The site on this DUF2141 domain-containing protein posed a problem of mixed chemistry. Its strands offered leucine and aromatic side chains, while the surrounding loops combined glycine, proline and exposed backbone with several lysines. A binder had to cover the greasy parts without leaving the polar groups stranded.

The target sequence was: MKSIVTLFGAVALGLSLTSGAARAGELSVEVQGLTEMKGNLLVAVFNQKGQWLKQATLNKKTEVTQKVMSVQFDNLPEGEYAVSVFHDLNGNGRLDSNPVGMPIEPYGFSNNAPSNFGPPSYDAAKITLDQAKTVISIRVN

The starting design, a helical minibinder of 72 residues, was: DDFENIWFDMSLENGRRLLRLARESGDPRLLRLLESMHQSWREYIAANDDDDEDARALYEDLESFLRAFRRQ

Predicted complex (target, then binder):
Amino acid sequence: MKSIVTLFGAVALGLSLTSGAARAGELSVEVQGLTEMKGNLLVAVFNQKGQWLKQATLNKKTEVTQKVMSVQFDNLPEGEYAVSVFHDLNGNGRLDSNPVGMPIEPYGFSNNAPSNFGPPSYDAAKITLDQAKTVISIRVN
Amino acid sequence: DDFENIWFDMSLENGRRLLRLARESGDPRLLRLLESMHQSWREYIAANDDDDEDARALYEDLESFLRAFRRQ
Repeated sequence: MKSIVTLFGAVALGLSLTSGAARAGELSVEVQGLTEMKGNLLVAVFNQKGQWLKQATLNKKTEVTQKVMSVQFDNLPEGEYAVSVFHDLNGNGRLDSNPVGMPIEPYGFSNNAPSNFGPPSYDAAKITLDQAKTVISIRVN
Repeated sequence: DDFENIWFDMSLENGRRLLRLARESGDPRLLRLLESMHQSWREYIAANDDDDEDARALYEDLESFLRAFRRQ
């Protein structure tokens, strides 16, 4: 349509006004490997590489009530994200490795990125949100 | 919120503990674990443009220890 470019330009401007940051979607984080139905599941979502595992963009804390939990985040702009999860079994808000018998609390990352005595990289944990709803699965160990 | 850095803080503390154990015991079986940890921190620092002083200090301590151990 020969005048479509001009007409679509005007329509595109109209759509841009109605859909500015409206290209946002849902992220559902399914957490597997929960073995104890107590304490809290701590889920942190990051979208700044330089703040990976230091300062989350969003986070949620929810009571663990079943072996597979889902945590949903709404209104996330399209883009790249990484997710960390932590099962705070005793509710102290810390991941203890205390040798006096405190349990080692389970954790995991998006893409099930491995962590061998050091942090996984943001690039290893990175996921892309480009749909109305994105579901990821993270196994805690 | 405080919990978003829990895993990062734990990794630093575990790294310090493992390095201390290696220094005190002299156990060469810990070398492979220390090398894996050193590589993970190298990749993290490089990939995240992170200038965390504690992470860098641990990385440098690991590098110094591994260099000295290999010379024995």

Every structure and binding change described here was computed by a model, and none was measured.

The first trial made W41I in the binder's second helix, a swap predicted to reduce affinity sharply relative to the start. The tryptophan had lain against the target's G118 and P119, and with isoleucine the binder could no longer be placed reliably. A glycine-proline stretch offers a shallow surface, which a broad ring probably covered better than a short, branched side chain.

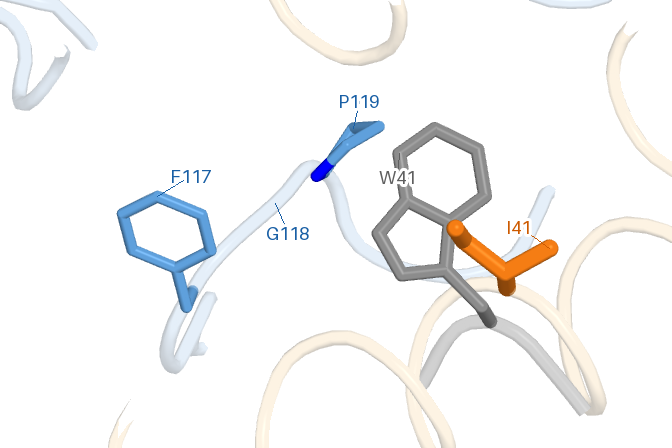
W41I beside target F117, G118 and P119, with the old side chain gray, the new one orange and the target's residues blue. Throughout, dashed lines are the polar contacts of just the one model drawn; some don't hold up in repeat predictions, and the text doesn't count them.

The F8M variant, altered in the first helix, was probably a weaker binder than the start. Methionine still reached the target's L53 and K54, as phenylalanine had, but the salt bridge from binder D52 to K54 disappeared. The rigid ring may have helped hold that lysine in position.

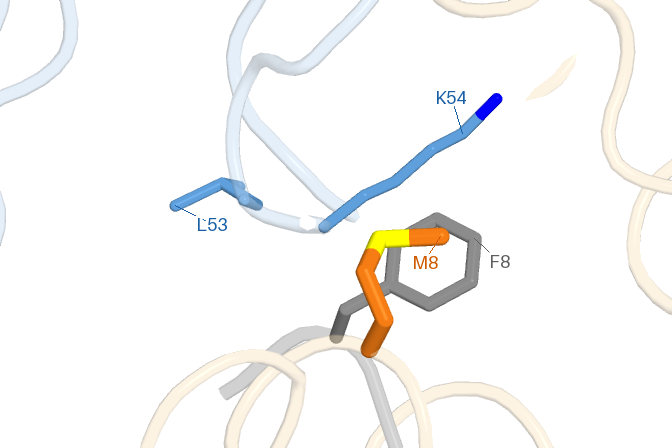
F8M with target L53 and K54.

Predicted affinity went up with N5S, also in the first helix. Asparagine and serine both rested against the target's K54, so the contacts did not explain the gain. This variant became the working design.

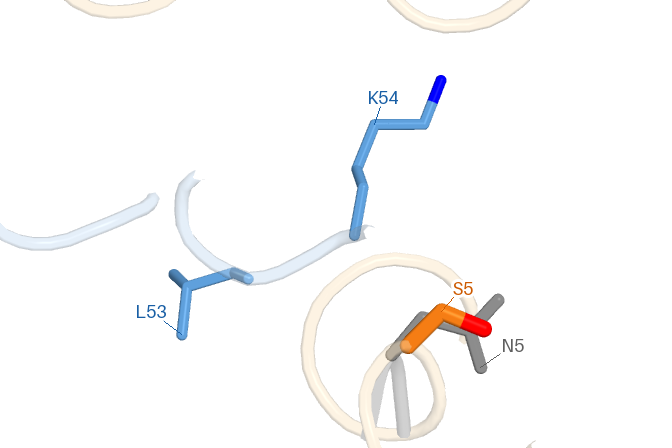
N5S with target L53 and K54.

When the first helix took on M10Q and N14Q together, the result was essentially no change in predicted binding. Q10 kept methionine's contact with the target's L95, although binder W7 lost touch with that leucine. N14 had hydrogen-bonded to target S97 and the G101 backbone, whereas Q14 simply leaned on G101 and P103. Neither swap was kept.

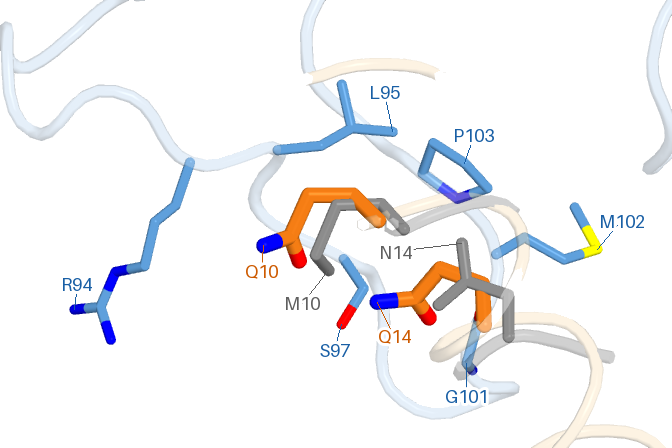
M10Q and N14Q among target R94, L95, S97, G101 and P103.

N14Q alone, compared with the working design, was predicted to reduce affinity. The asparagine's hydrogen bonds were again lost, and glutamine only grazed the target's P103 and Y107. Binder R17 picked up the G101 backbone, but S5 left target K54. The longer amide apparently fitted this loop less well, and the comparison suggested that M10Q had offset its cost in the previous trial.

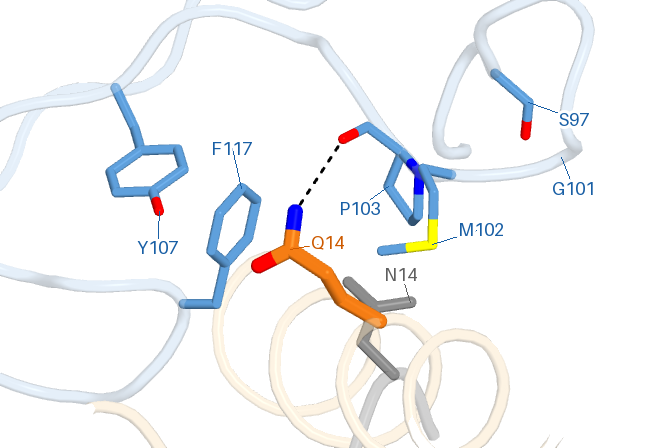
N14Q with target S97, G101, P103 and Y107.

Versus the working design, the second-helix variant S40Y was probably a much weaker binder. Serine had sat against the target's G118, and tyrosine added contact with F117 and a hydrogen bond to the P119 backbone. Meanwhile binder W7 lost target L53 and P120, and binder L18 lost F117. I read this as a bulky ring wedged into a close approach, gaining local contacts while disturbing the wider fit.

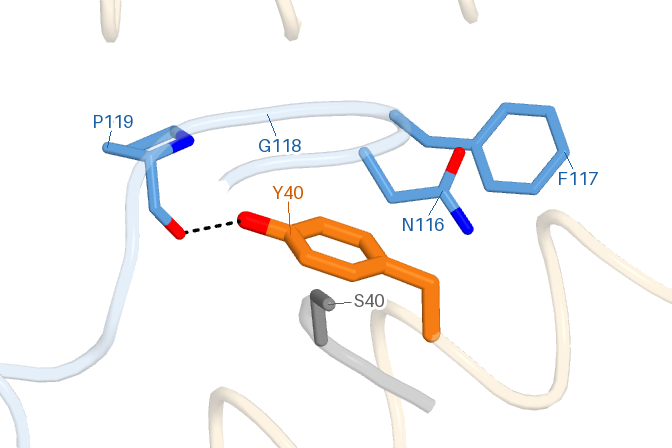
S40Y against target N116, F117, G118 and P119.

Predicted affinity went down with W7G. This first-helix tryptophan had filled a hydrophobic hollow formed by the target's L53, L95, Y107, F109 and G118 to P120, while glycine scarcely reached L53 and F109. Binder M10 and S11 made new contacts nearby, but these apparently could not replace the buried ring. Glycine also tends to destabilize a helix.

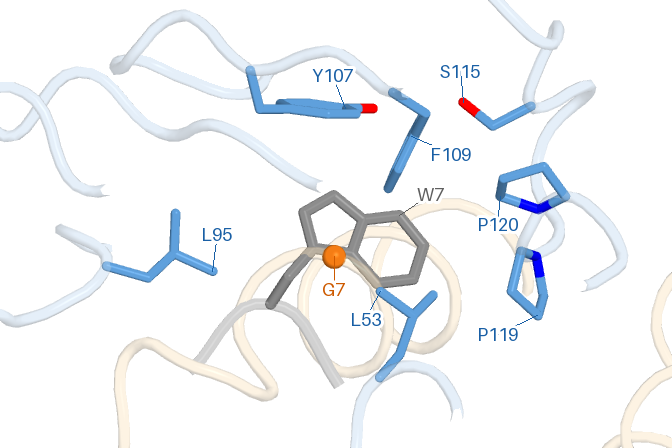
W7G amid target L53, L95, Y107, F109, P119 and P120.

Giving the first helix both F8K and S11N brought a large loss of predicted binding, and no dependable placement of the binder remained. F8 had lain on the target's L53 and K54, while S11 had only brushed F117. Putting a positive charge beside K54 in place of a ring was a plausible cause, though the two swaps could not be separated.

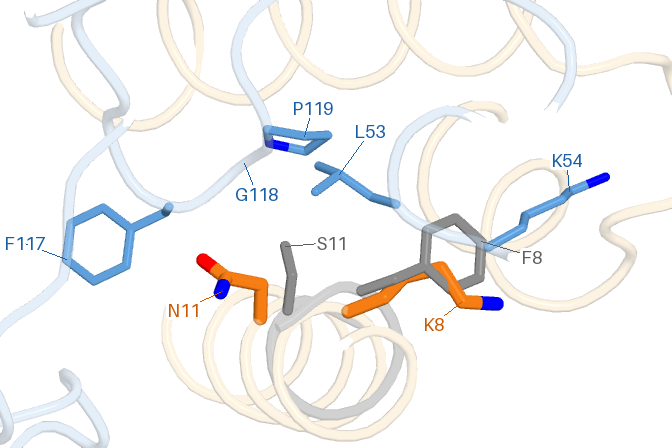
F8K and S11N near target L53, K54, F117, G118 and P119.

F3I with M10A, both in the first helix, was predicted to enhance affinity over the working design. Isoleucine kept the target's L42 and N59 but gave up phenylalanine's contacts with V43 and K60, and alanine still reached L95. Binder E13 gained a salt bridge to target R94, while S5 lost target K54 and W41 lost G118. Smaller side chains may have let the helix settle more comfortably, with alanine also favoring helical structure. Neither could take sole credit, and both were carried forward.

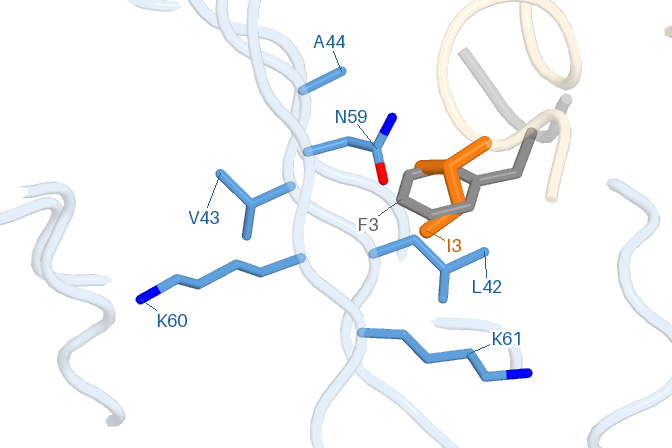
F3I with target L42, V43, N59 and K60.

The variant combining N14F, A47E, N48T and D51S was probably a stronger binder than the working design. N14 had by then touched only the target's G101, whereas phenylalanine spread across G101, M102, P103 and F117, a largely nonpolar patch well suited to a ring.

Near the end of the second helix, A47 had hardly met the target. Glutamate reached target K49 and hydrogen-bonded to S121 and the backbone of Y122 and D123, despite the nearby negative charge of D123. T48 stayed against target G50 but lost asparagine's hydrogen bond to its backbone. In the following loop, S51 supplied such a bond where aspartate had made no steady contact. The E13 salt bridge was lost, and binder S40 gained a bond to the target's N116 backbone. All four swaps entered the working design, with their individual shares unresolved.

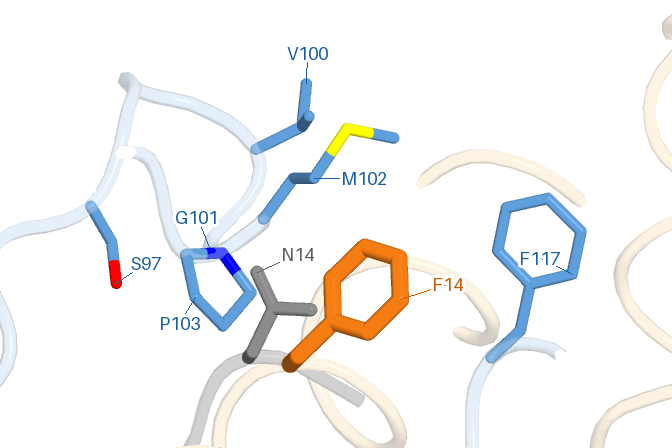
N14F with target V100, G101, M102, P103 and F117.

Predicted affinity stayed about the same with I6Q and S11M in the first helix. I6 had nestled among the target's F86, G93, R94 and L95, and glutamine exchanged the F86 contact for hydrogen bonds to the G93 and L95 backbone. Methionine reached target M102, P103, F117 and G118, where serine had made only glancing contact. Binder E4 lost target Q55 and A56 as its contacts shifted. Gains and losses may have cancelled, and the pair was not kept.

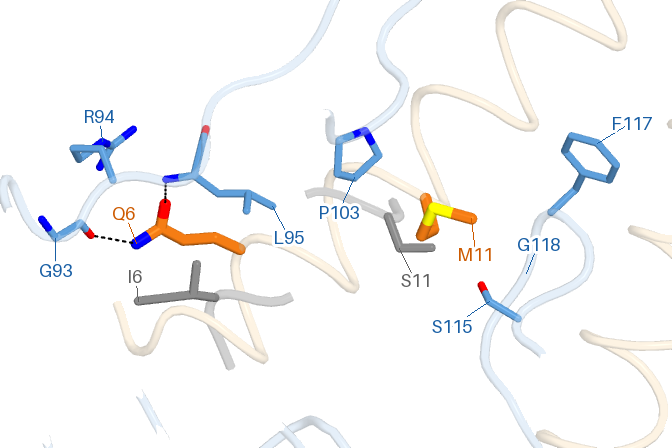
I6Q and S11M among target G93, R94, L95, P103, F117 and G118.

Introducing D1V, L18V, E47D and S51P resulted in a large loss of predicted binding. Positions 1 and 18 were marginal to the interface before and after. The shorter D47 formed a salt bridge with the target's K49 but lost glutamate's hydrogen bonds to the S121 to D123 segment, while remaining near the like charge of D123. Proline, which cannot donate a hydrogen bond, lost serine's link to target G50. Those missing bonds seemed the likeliest causes.

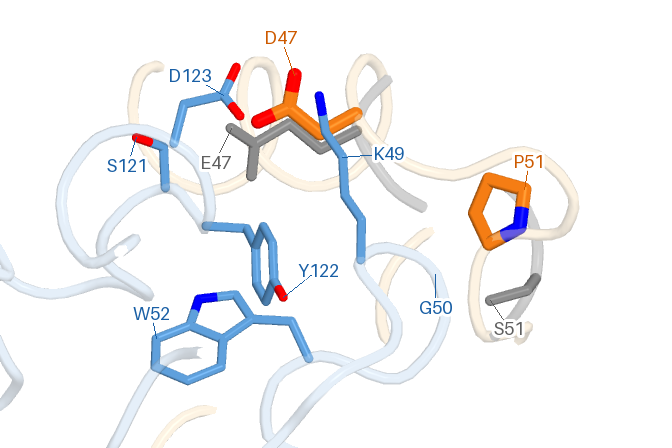
E47D and S51P with target K49, G50, S121, Y122 and D123.

S11A with F14L was predicted to reduce affinity relative to the working design. Alanine lost serine's faint contact with the target's G118 and P119, and leucine kept G101, M102 and F117 but missed P103. Hydrogen bonds from binder S40 to target N116 and from binder E47 to target S121 also went. Leucine probably covered the patch less fully than the ring, although S11A may have contributed.

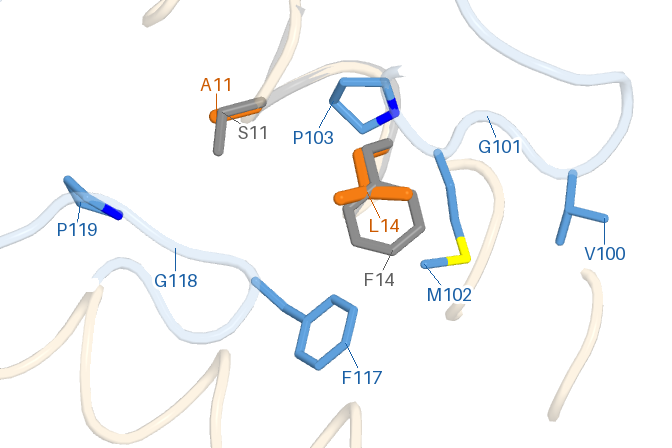
F14L and S11A near target G101, M102, P103, F117 and G118.

The variant with D1E and F8M was probably weaker than the working design. Either acid at the binder's N-terminus merely skimmed the target's N59. Methionine held on to target L53 but not K54, and binder E47 lost its bond to target S121. The salt bridge from binder D52 to K54 vanished, as it had with F8M alone, which again pointed to the missing ring.

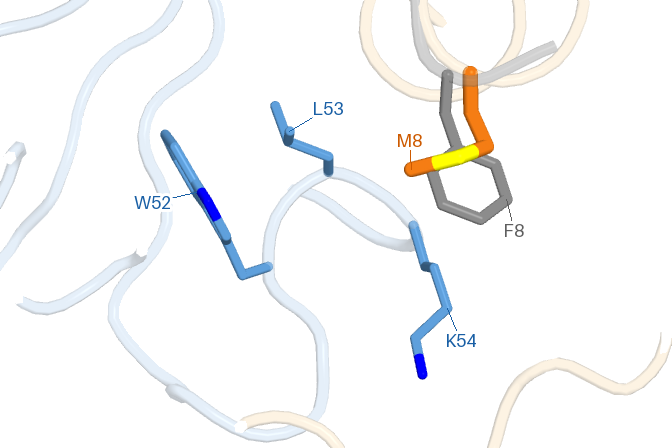
F8M with target W52, L53 and K54.

Predicted affinity fell steeply with I3W, L33Y, E47Y and T48D. Tryptophan added the target's V43 and A44 to isoleucine's contacts, while neighboring binder E4 lost target F46 and Q55, perhaps through crowding. Y33 and D48 kept their predecessors' partners, target F117 and G50. Y47 hydrogen-bonded to target D123 but gave up K49 and glutamate's bonds to S121 and the backbone. Relieving the like-charge pairing was thus not enough to rescue this combination.

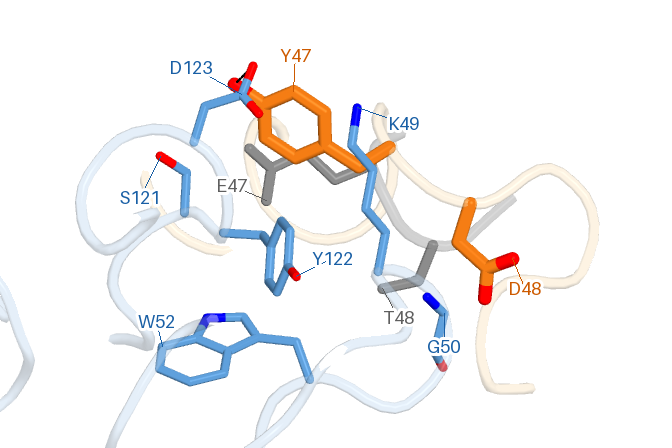
E47Y and T48D with target K49, G50, S121, Y122 and D123.

With I6Q, W7I, W41F and R70H together, the result was a large drop in predicted binding. Q6 again bonded to the target's G93 and L95 backbone. I7 kept target L95, Y107 and F109 and gained F86, but lost tryptophan's reach to L53 and G118 to P120. F41 still met target P119, and position 70, in the third helix, stayed off the interface. Binder F14 also lost target P103. An underfilled hollow at position 7 would fit the W7G result, though shrinking W41 may have added to the cost.

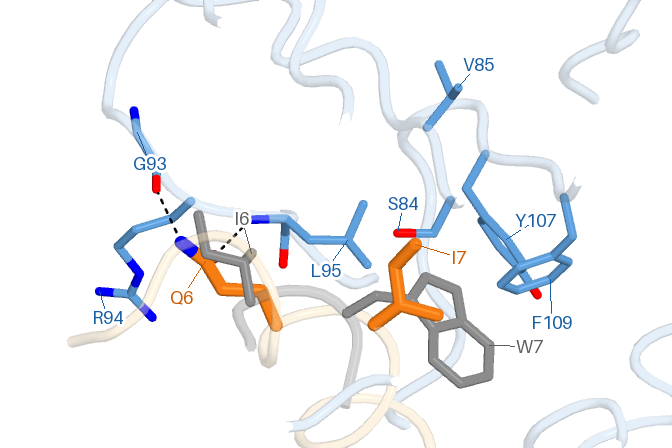
W7I and I6Q among target G93, R94, L95, Y107 and F109.

The best design overall came from the tenth trial and carried F3I, N5S, M10A, N14F, A47E, N48T and D51S. It was predicted to bind far better than the start, with a confidently modelled interface.

Its sequence was: DDIESIWFDASLEFGRRLLRLARESGDPRLLRLLESMHQSWREYIAETDDSDEDARALYEDLESFLRAFRRQ

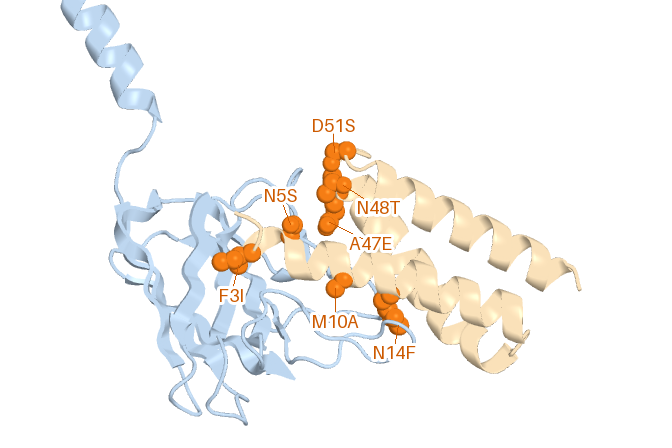
The final complex, with the target pale blue, the binder pale orange and the side chains that differ from the start as orange spheres.

For this target, the predictions favored aromatic side chains on the binder's first two helices: W7 in the hollow around target L95, Y107 and F109, F8 against L53 and K54, and W41 over P119. They also favored serine at positions 5 and 40. On the weaker evidence of combined swaps, they preferred phenylalanine at 14 across target G101 to P103 and F117, and modest side chains at 3 and 10.

At the polar rim, the favored arrangement had binder E47 reaching the target's S121 to D123 segment, S51 bonding to the G50 backbone and D52 pairing with K54. The changes to avoid were replacing the anchoring rings with smaller or more flexible groups, crowding position 40, and probably giving up those rim bonds. Added contacts alone were a poor guide, since several variants gained them and were still predicted to bind no better.